A nanobody against a radial spoke head 14 homolog

Our starting design is a 125-residue nanobody that sits with CDR2 and CDR3 against a helical surface of the radial spoke head 14 homolog from Percomorphaceae. Everything we say about binding is estimated from modeled structures and has not been tested at the bench.

The target: PEHPQNQREDSYLILMDPNRAPVAFGRRAVPQLFEQLQVQDPAHKVRALTSLCDLVHDPERLYQTVTGGFLEQLQVQLQDEDDAVRSKTCELLHLVMNHSIGR

The starting nanobody, numbered sequentially along its chain: QVQLQESGGGTVQPGGSLKLSCSAAPEDTIFLRGMGWFRQAPGQEREFVAGIYLFTGNTYYADSVKGRFTISRDNAMNAVYLQMNSVKAEDTAVYYCAALRLYLGISRPKNYAYWGQGTQVTVSS

Modelled complex:
Amino acid sequence: PEHPQNQREDSYLILMDPNRAPVAFGRRAVPQLFEQLQVQDPAHKVRALTSLCDLVHDPERLYQTVTGGFLEQLQVQLQDEDDAVRSKTCELLHLVMNHSIGR
Amino acid sequence: QVQLQESGGGTVQPGGSLKLSCSAAPEDTIFLRGMGWFRQAPGQEREFVAGIYLFTGNTYYADSVKGRFTISRDNAMNAVYLQMNSVKAEDTAVYYCAALRLYLGISRPKNYAYWGQGTQVTVSS
């Protein structure tokens, strides 16, 4: 499946999506979003996790997430003190497990 | 079980320079997310000096060393370096290399899973 998640067609609409973290181009996208989970701000973490949920629909990004050892990182986020972080982490894990089983 | 090896410590005059190195076995580094330097003077708590997230190369510094110290990594990402310039007496401490296995805040010692044995830096006045 082809996807334009690394490119915006409506660049003249210069509004940051408040529910998503900015996504780096190419192979840096997944690791860079996971790095953002080190911040303390729960809203920041939720935005990064939400962007990761978008990305793992792409088979290459899913593969990178699984093979890069990032699933251990998500176990940490499941223990986050913030309910929204834990909830979004569960959502991401379900996406990863469903896609991995089907693939 | 990651073994970190520091080197480069020693005695340096105020205003001088010193370069510390920290390495891990190549088979260990593929799972490390970041590395950092901490220091501890006698009677003081261990404090953050500098850190780097290994994949992105993003660097972070304690205010006390900004502009004087530089952290870097080698291309193989199995070693990090701390270039210490314009050193001061208050930089005298044991310097520890540490490594993150998870993306956690870079400045907190408790976030680091692996620690080196430490190397002494003495700034003689």

In CDR2, F55 rests against the target's R28 and P31, T56 and N58 hydrogen-bond to its E35, and Y53 to its Q38. In CDR3, R101 and L102 meet the target around E72, while Y103 lies among target F34, E35, F70 and Q73. From CDR1, R33 reaches the target backbone at G68 and G69. Each candidate is compared with the parent, the best design up to that point, and substitutions are always in the nanobody.

1. We begin in CDR3 with Y103V+G105H. Y103 lies against the target's F34, E35, F70 and Q73, and G105 just grazes its Q38. Against the parent, the prediction is weaker binding. H105 gains hydrogen bonds to target Q38, but V103 loses F34 and F70, and the nanobody's R33 and Y53 also give up contacts. Valine may be too short for that aromatic patch, though the substitutions are not tested apart.

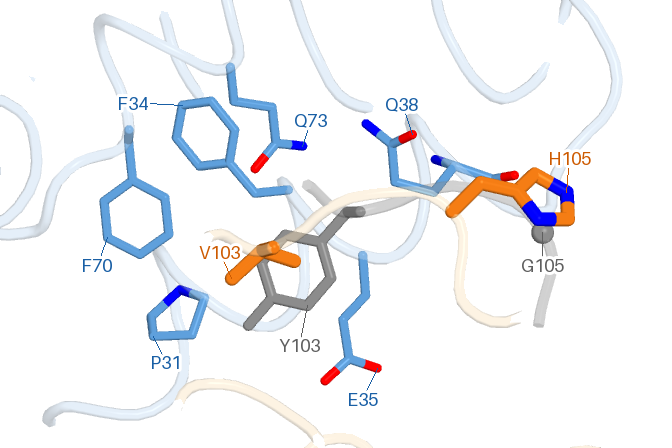
Y103V+G105H near target F34, Q38 and F70, with old side chains in gray, new ones in orange and target residues in blue. In every panel, a dashed line is a polar contact in that particular model; the text goes by what most predictions agree on, which may be fewer bonds.

2. Next is L102Y, replacing the CDR3 leucine that rests on target E72, Q73 and V76. Once it is made, the predicted interaction is badly undermined. The model cannot place the nanobody reliably, so we have no new contacts to read. The larger ring may fit poorly in this parent.

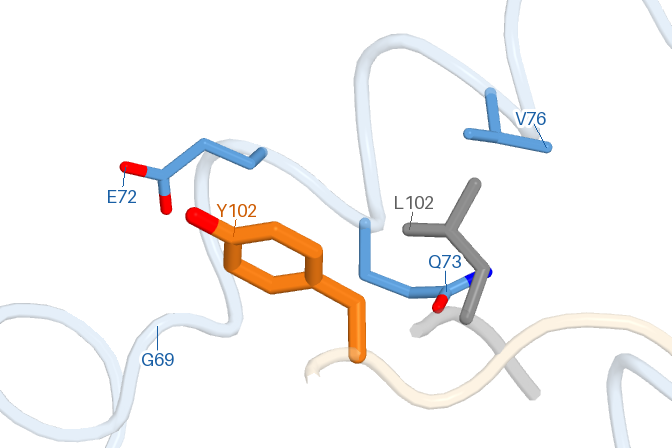
L102Y beside target E72, Q73 and V76.

3. L102Q replaces the same leucine, over the same three target residues. With this substitution, the target is expected to find the nanobody a much looser partner. Again the placement is uncertain. Perhaps a flexible, polar amide is a poor cover for target V76.

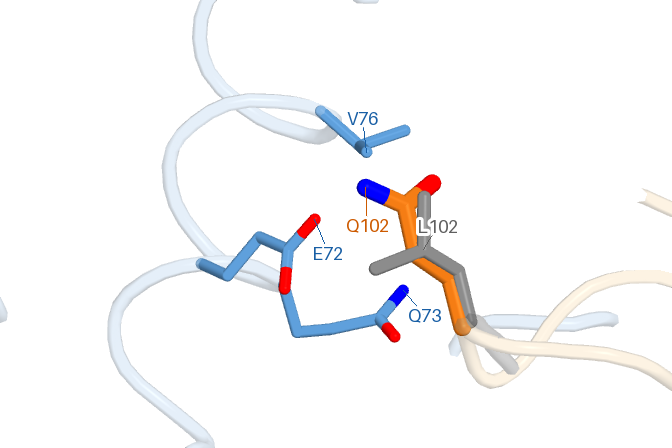
L102Q overlaid on the parent's pose, with target E72, Q73 and V76.

4. Now take I30E+Y53G+S107E. Y53 lies along target E35 and Q38, hydrogen-bonding to the latter; I30 and S107 make no lasting contact. Versus the parent, predicted binding is stronger, and all three go forward. G53 hardly reaches the target, but the backbones of nanobody L54 and F55 now bond to target E35. The nanobody's R33 leaves target G68 to F70 for a backbone bond to Q38. E107 meets target Q40, while E30 stays clear. Removing the ring plausibly lets CDR2 settle closer, although no substitution is isolated.

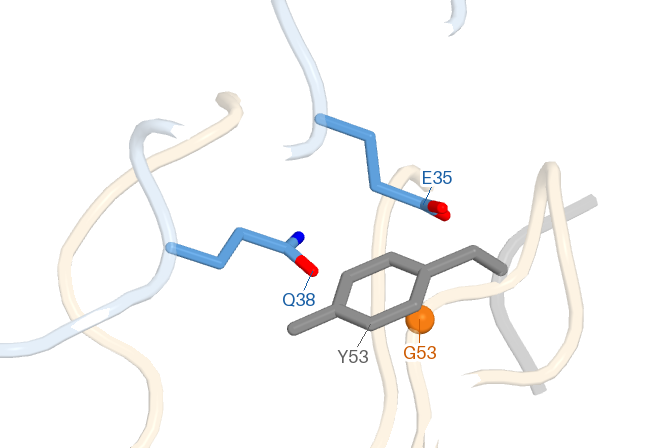
Y53G beside target E35 and Q38.

5. R101H replaces the CDR3 arginine that forms a salt bridge with target E72. With histidine there, the modeled interaction is greatly weakened. H101 only brushes the glutamate, probably because it is shorter and mostly uncharged.

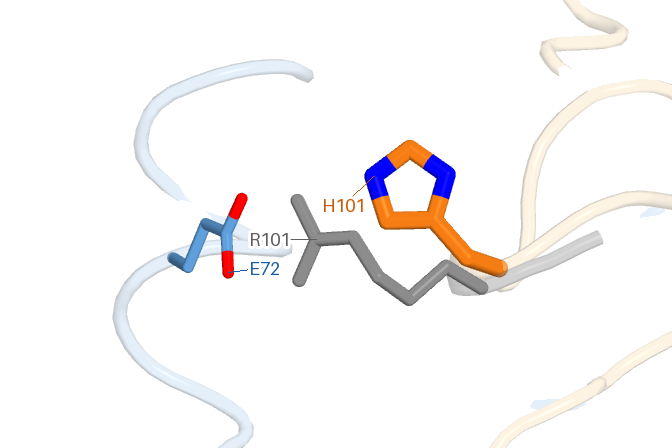
R101H facing target E72.

6. In R33Y+G53S+G57Y, we change an arginine with a backbone hydrogen bond to target Q38, a glycine skimming target E35 and Q38, and a glycine with no regular contact. The target should, by prediction, find this a far looser partner. No dependable arrangement emerges. Side chains in place of the glycines could crowd CDR2, but we cannot assign the loss.

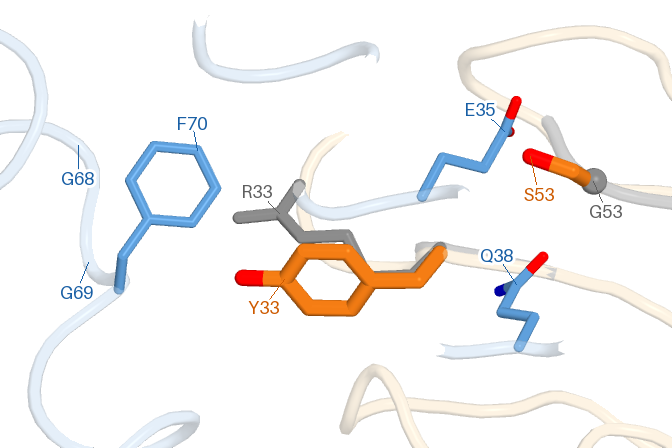
R33Y+G53S overlaid on the parent's pose, with target E35, Q38 and F70.

7. G105Q adds a side chain where CDR3 passes lightly over target L37, Q38 and V39. Compared with the parent, it is predicted to bind more strongly, and we keep it. Q105 lies against Q40 in a target loop. The likely gain is extra contact surface, from a neutral side chain suited to a polar edge.

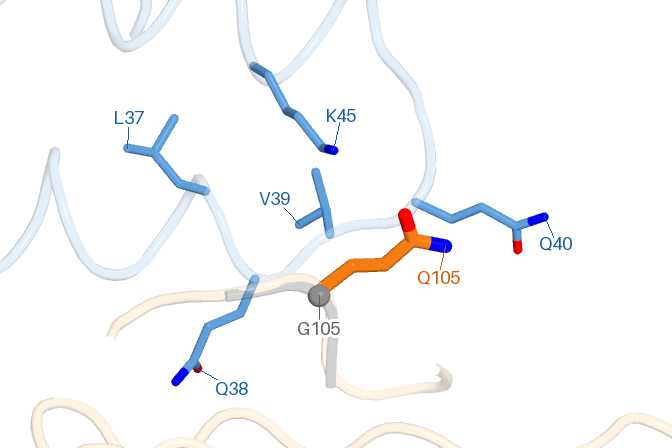
G105Q near target L37, Q38, V39 and Q40.

8. Next comes F31I+L102Y. F31 in CDR1 has no consistent contact, and L102 still rests on target E72, Q73 and V76. Once both are made, the computed interaction is strengthened, and this becomes the parent. Y102 keeps the leucine's contacts and adds a hydrogen bond to target E72, Y103 gains contact with target Q73, and I31 stays off the interface. Recall that L102Y fared badly in candidate 2. Its effect apparently depends on context, whether that means F31I or the substitutions adopted in between.

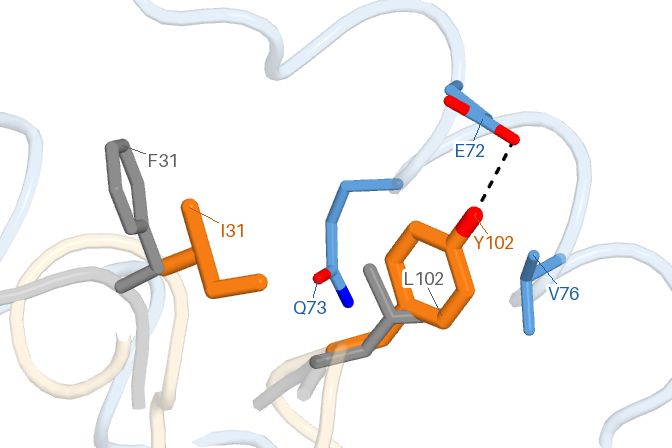
F31I+L102Y, with target E72, Q73 and V76.

9. G53N+F55L takes us to CDR2. G53 skims target E35 and Q38, while F55 covers target R28, P31 and Q32 and bonds to E35 through the backbone. The target is predicted to find this a much looser partner. The complex is too uncertain to inspect; crowding at 53 and loss of the ring at 55 are both possible causes.

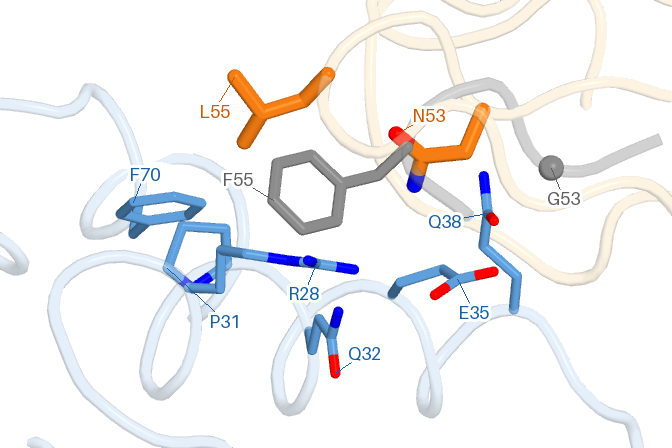
G53N+F55L near target R28, P31, Q32 and E35.

10. Consider G53R+L104S+I106K. G53 sits near target E35 and Q38, L104 leans on target V76, and I106 shares a backbone-to-backbone hydrogen bond with target Q38. Against the parent, predicted binding is far weaker. The model settles on no clear placement. Two hydrophobic side chains turn polar and a glycine turns bulky, and any of these might be responsible.

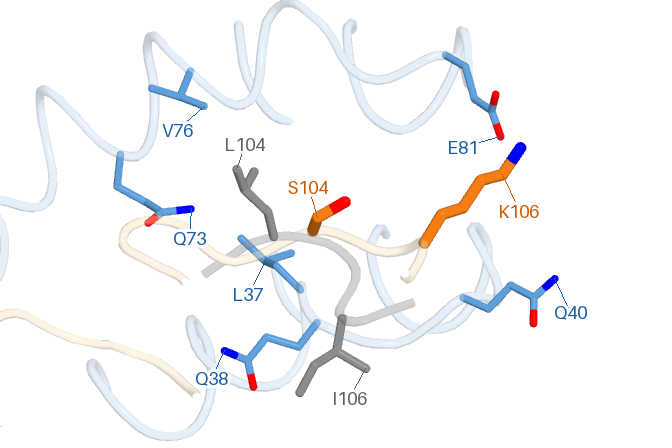
L104S+I106K overlaid on the parent's pose, with target Q38, Q40 and V76.

11. G34F changes a CDR1 glycine at the fringe of target Q38. Once it is made, the predicted interaction is severely undermined. We get no trustworthy binding geometry, which suggests there is no room for a ring, or that the loop needs glycine to hold its shape.

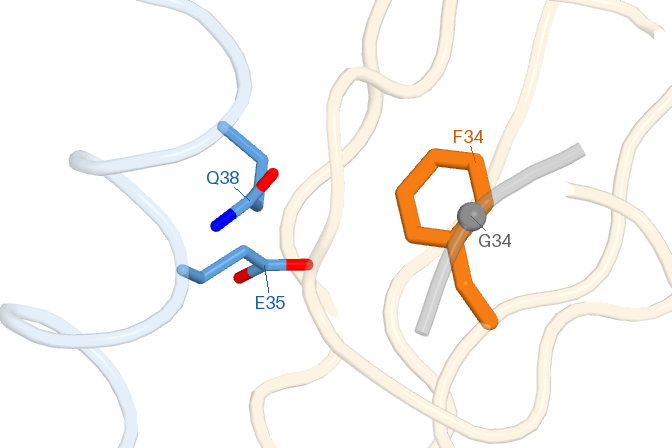
G34F near target E35 and Q38.

12. N58S changes a CDR2 asparagine that now only brushes target E35. The target is expected to find this an essentially unchanged partner, and the parent stays. S58 makes the same slight contact, so either small, neutral, polar residue seems to serve.

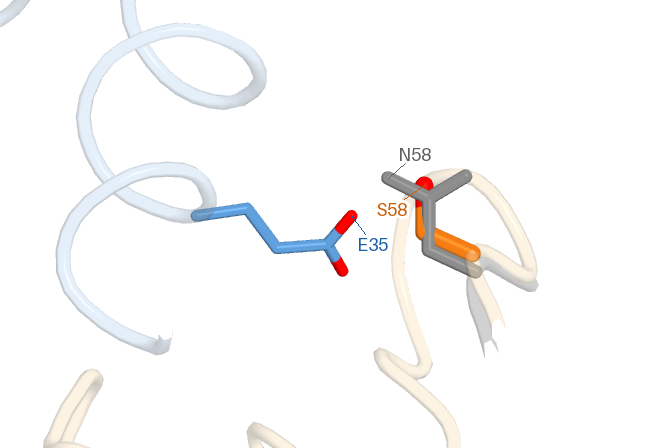
N58S beside target E35.

13. Now G57A+N58D+I106T. G57 and N58 both lie at the margin of target E35, and I106 bonds to the backbone of target Q38. Versus the parent, the prediction is much weaker binding. A57 and T106 preserve the old contacts, and nanobody Q105 gains a hydrogen bond to target K45, but D58 puts a negative charge beside target E35. Since serine was tolerated there, repulsion is a reasonable suspect, though unproven.

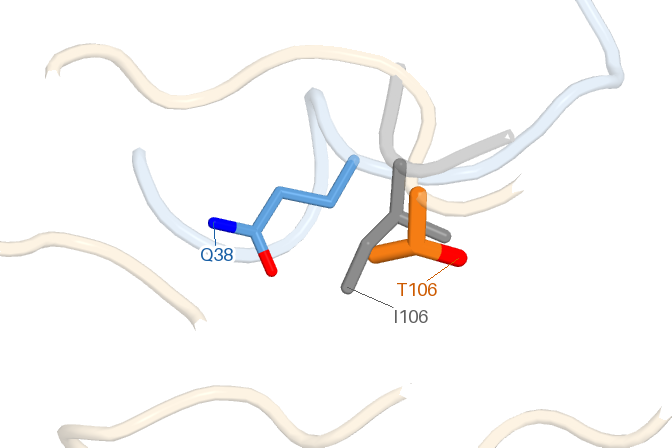
I106T beside target Q38.

14. Y60T+E107Y replaces a tyrosine resting on target V39 and a glutamate that grazes target Q38 and Q40. With both in place, the modeled interaction is sharply weakened. Y107 settles against target Q40, but T60 loses touch with the target. Uncovering the hydrophobic V39 may cost more than the new ring returns.

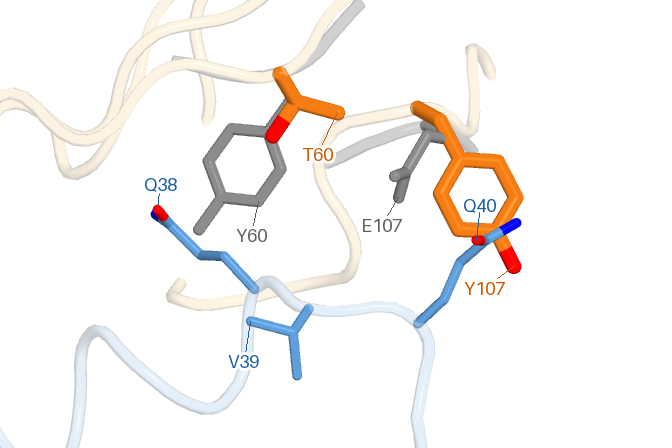
Y60T+E107Y with target Q38, V39 and Q40.

15. In L54K+L100T+I106Q, L54 has a backbone bond to target E35, L100 lies against target Q38, and I106 bonds to that glutamine's backbone. The target is predicted to find this a far looser partner. Both hydrogen bonds disappear, though Q106 still touches Q38, and T100 falls out of contact. Nanobody Q105 again bonds to target K45, evidently without compensating. The hydrophobic residues may have been holding the loops in position.

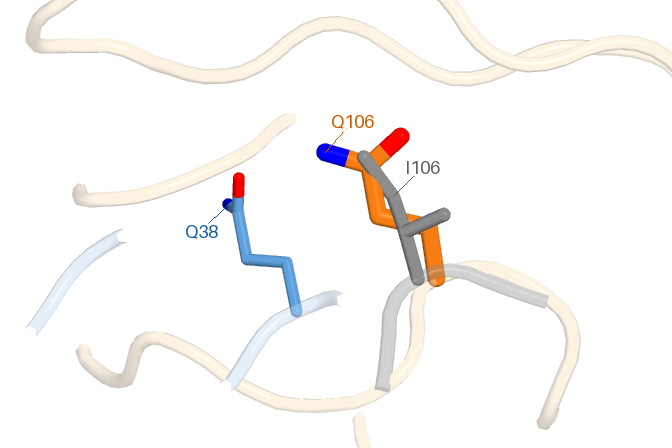
I106Q beside target Q38.

16. R33H+G34N+Y102R changes both CDR1 residues next to target Q38, plus the tyrosine spanning target E72, Q73 and V76. Relative to the parent, predicted binding is far weaker. Arginine might seem a natural match for target E72, but the model offers no reliable complex, and the contacts cannot tell us why.

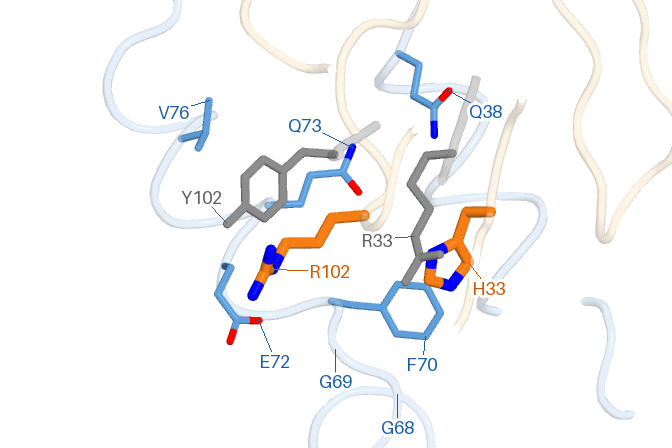
R33H+Y102R with target Q38, E72, Q73 and V76.

17. G53L+Y102W enlarges the glycine near target E35 and Q38 and the tyrosine bonded to target E72. Once these are made, the computed interaction is heavily undermined. W102 keeps the surface contacts but loses the hydrogen bond. L53 presses against target E35 and Q38, and the backbone bonds from nanobody R33, L54 and F55 vanish, despite new bonds from Y60 and Q105 to target Q38. This roughly reverses candidate 4, supporting the idea that bulk at 53 holds CDR2 away.

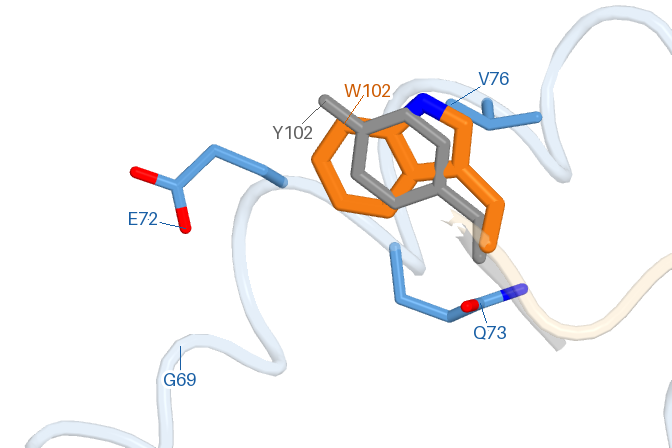
Y102W with target E72, Q73 and V76.

18. Q105D+E107P changes the glutamine lying against target Q40 and the glutamate skimming target Q38 and Q40. The target is expected to find this a much looser partner. Yet D105 touches target V39 and Q40 and forms a salt bridge with K45, while P107 meets Q40. These contacts do not explain the loss; proline may constrain the loop.

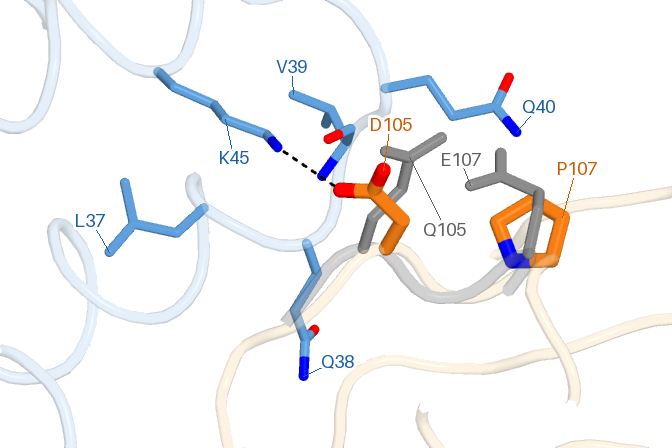
Q105D+E107P near target V39, Q40 and K45.

19. Y103D replaces the ring lying among target F34, E35, Q38, F70 and Q73. Against the parent, the prediction is far weaker binding. The nanobody has no well-defined placement. Aspartate would leave the target's two phenylalanines uncovered and bring like charge near its E35, either of which could hurt.

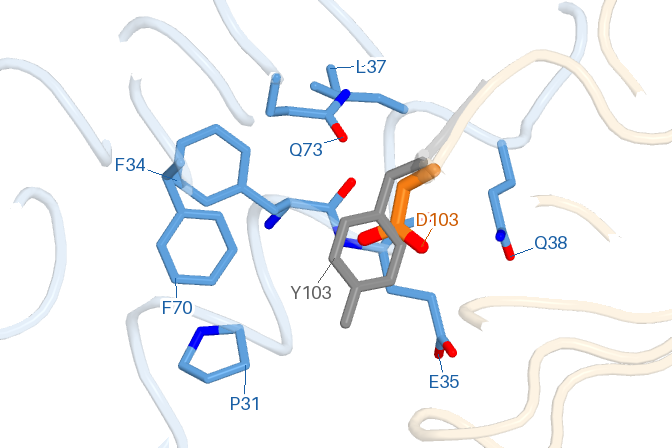
Y103D overlaid on the parent's pose, with target F34, E35, F70 and Q73.

The best design is candidate 8, carrying I30E+F31I+Y53G+L102Y+G105Q+S107E. Its interface is modeled with confidence, and it is predicted to bind far better than the starting nanobody.

Its sequence: QVQLQESGGGTVQPGGSLKLSCSAAPEDTEILRGMGWFRQAPGQEREFVAGIGLFTGNTYYADSVKGRFTISRDNAMNAVYLQMNSVKAEDTAVYYCAALRYYLQIERPKNYAYWGQGTQVTVSS

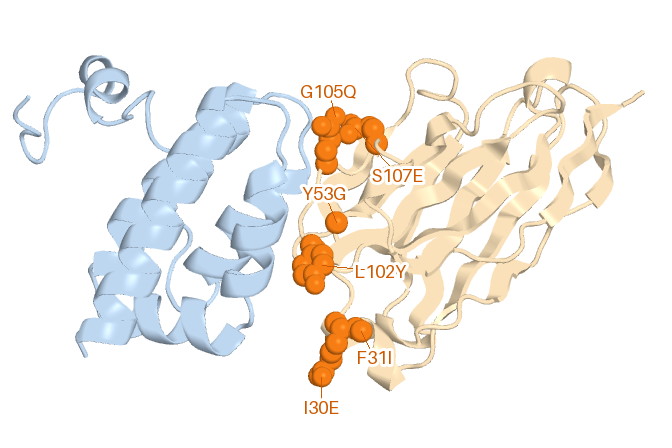
The whole final complex, with the target in pale blue, the nanobody in pale orange and side chains that differ from the start as orange spheres.

So what does this target want? The predictions favor a nanobody whose backbone comes close to target E35 and Q38, with residues 54 to 56 bonding to the first and 33 and 106 to the second. That approach goes with glycine at 53 and 34. In CDR3, they favor tyrosine at 103 over target F34 and F70, and a neutral glutamine at 105 against target Q40. Tyrosine at 102 covers target V76 and bonds to E72, but helps only in a suitable background.

Around this core, the favored design keeps F55 over target P31, Y60 on target V39, and hydrophobic side chains at 54, 100, 104 and 106, although these were changed only in combinations. Its R108 pairs with target E81. Arginine is preferred to histidine at 101, even though its bridge to target E72 is not among the final contacts, and 58 accepts asparagine or serine.

The predictions argue against bulk at 34 or 53, a small residue at 103, and acidic side chains near target E35. They also give little reason to chase a bond to target K45 at the expense of the rest, since every candidate that gained one is predicted to bind much more weakly.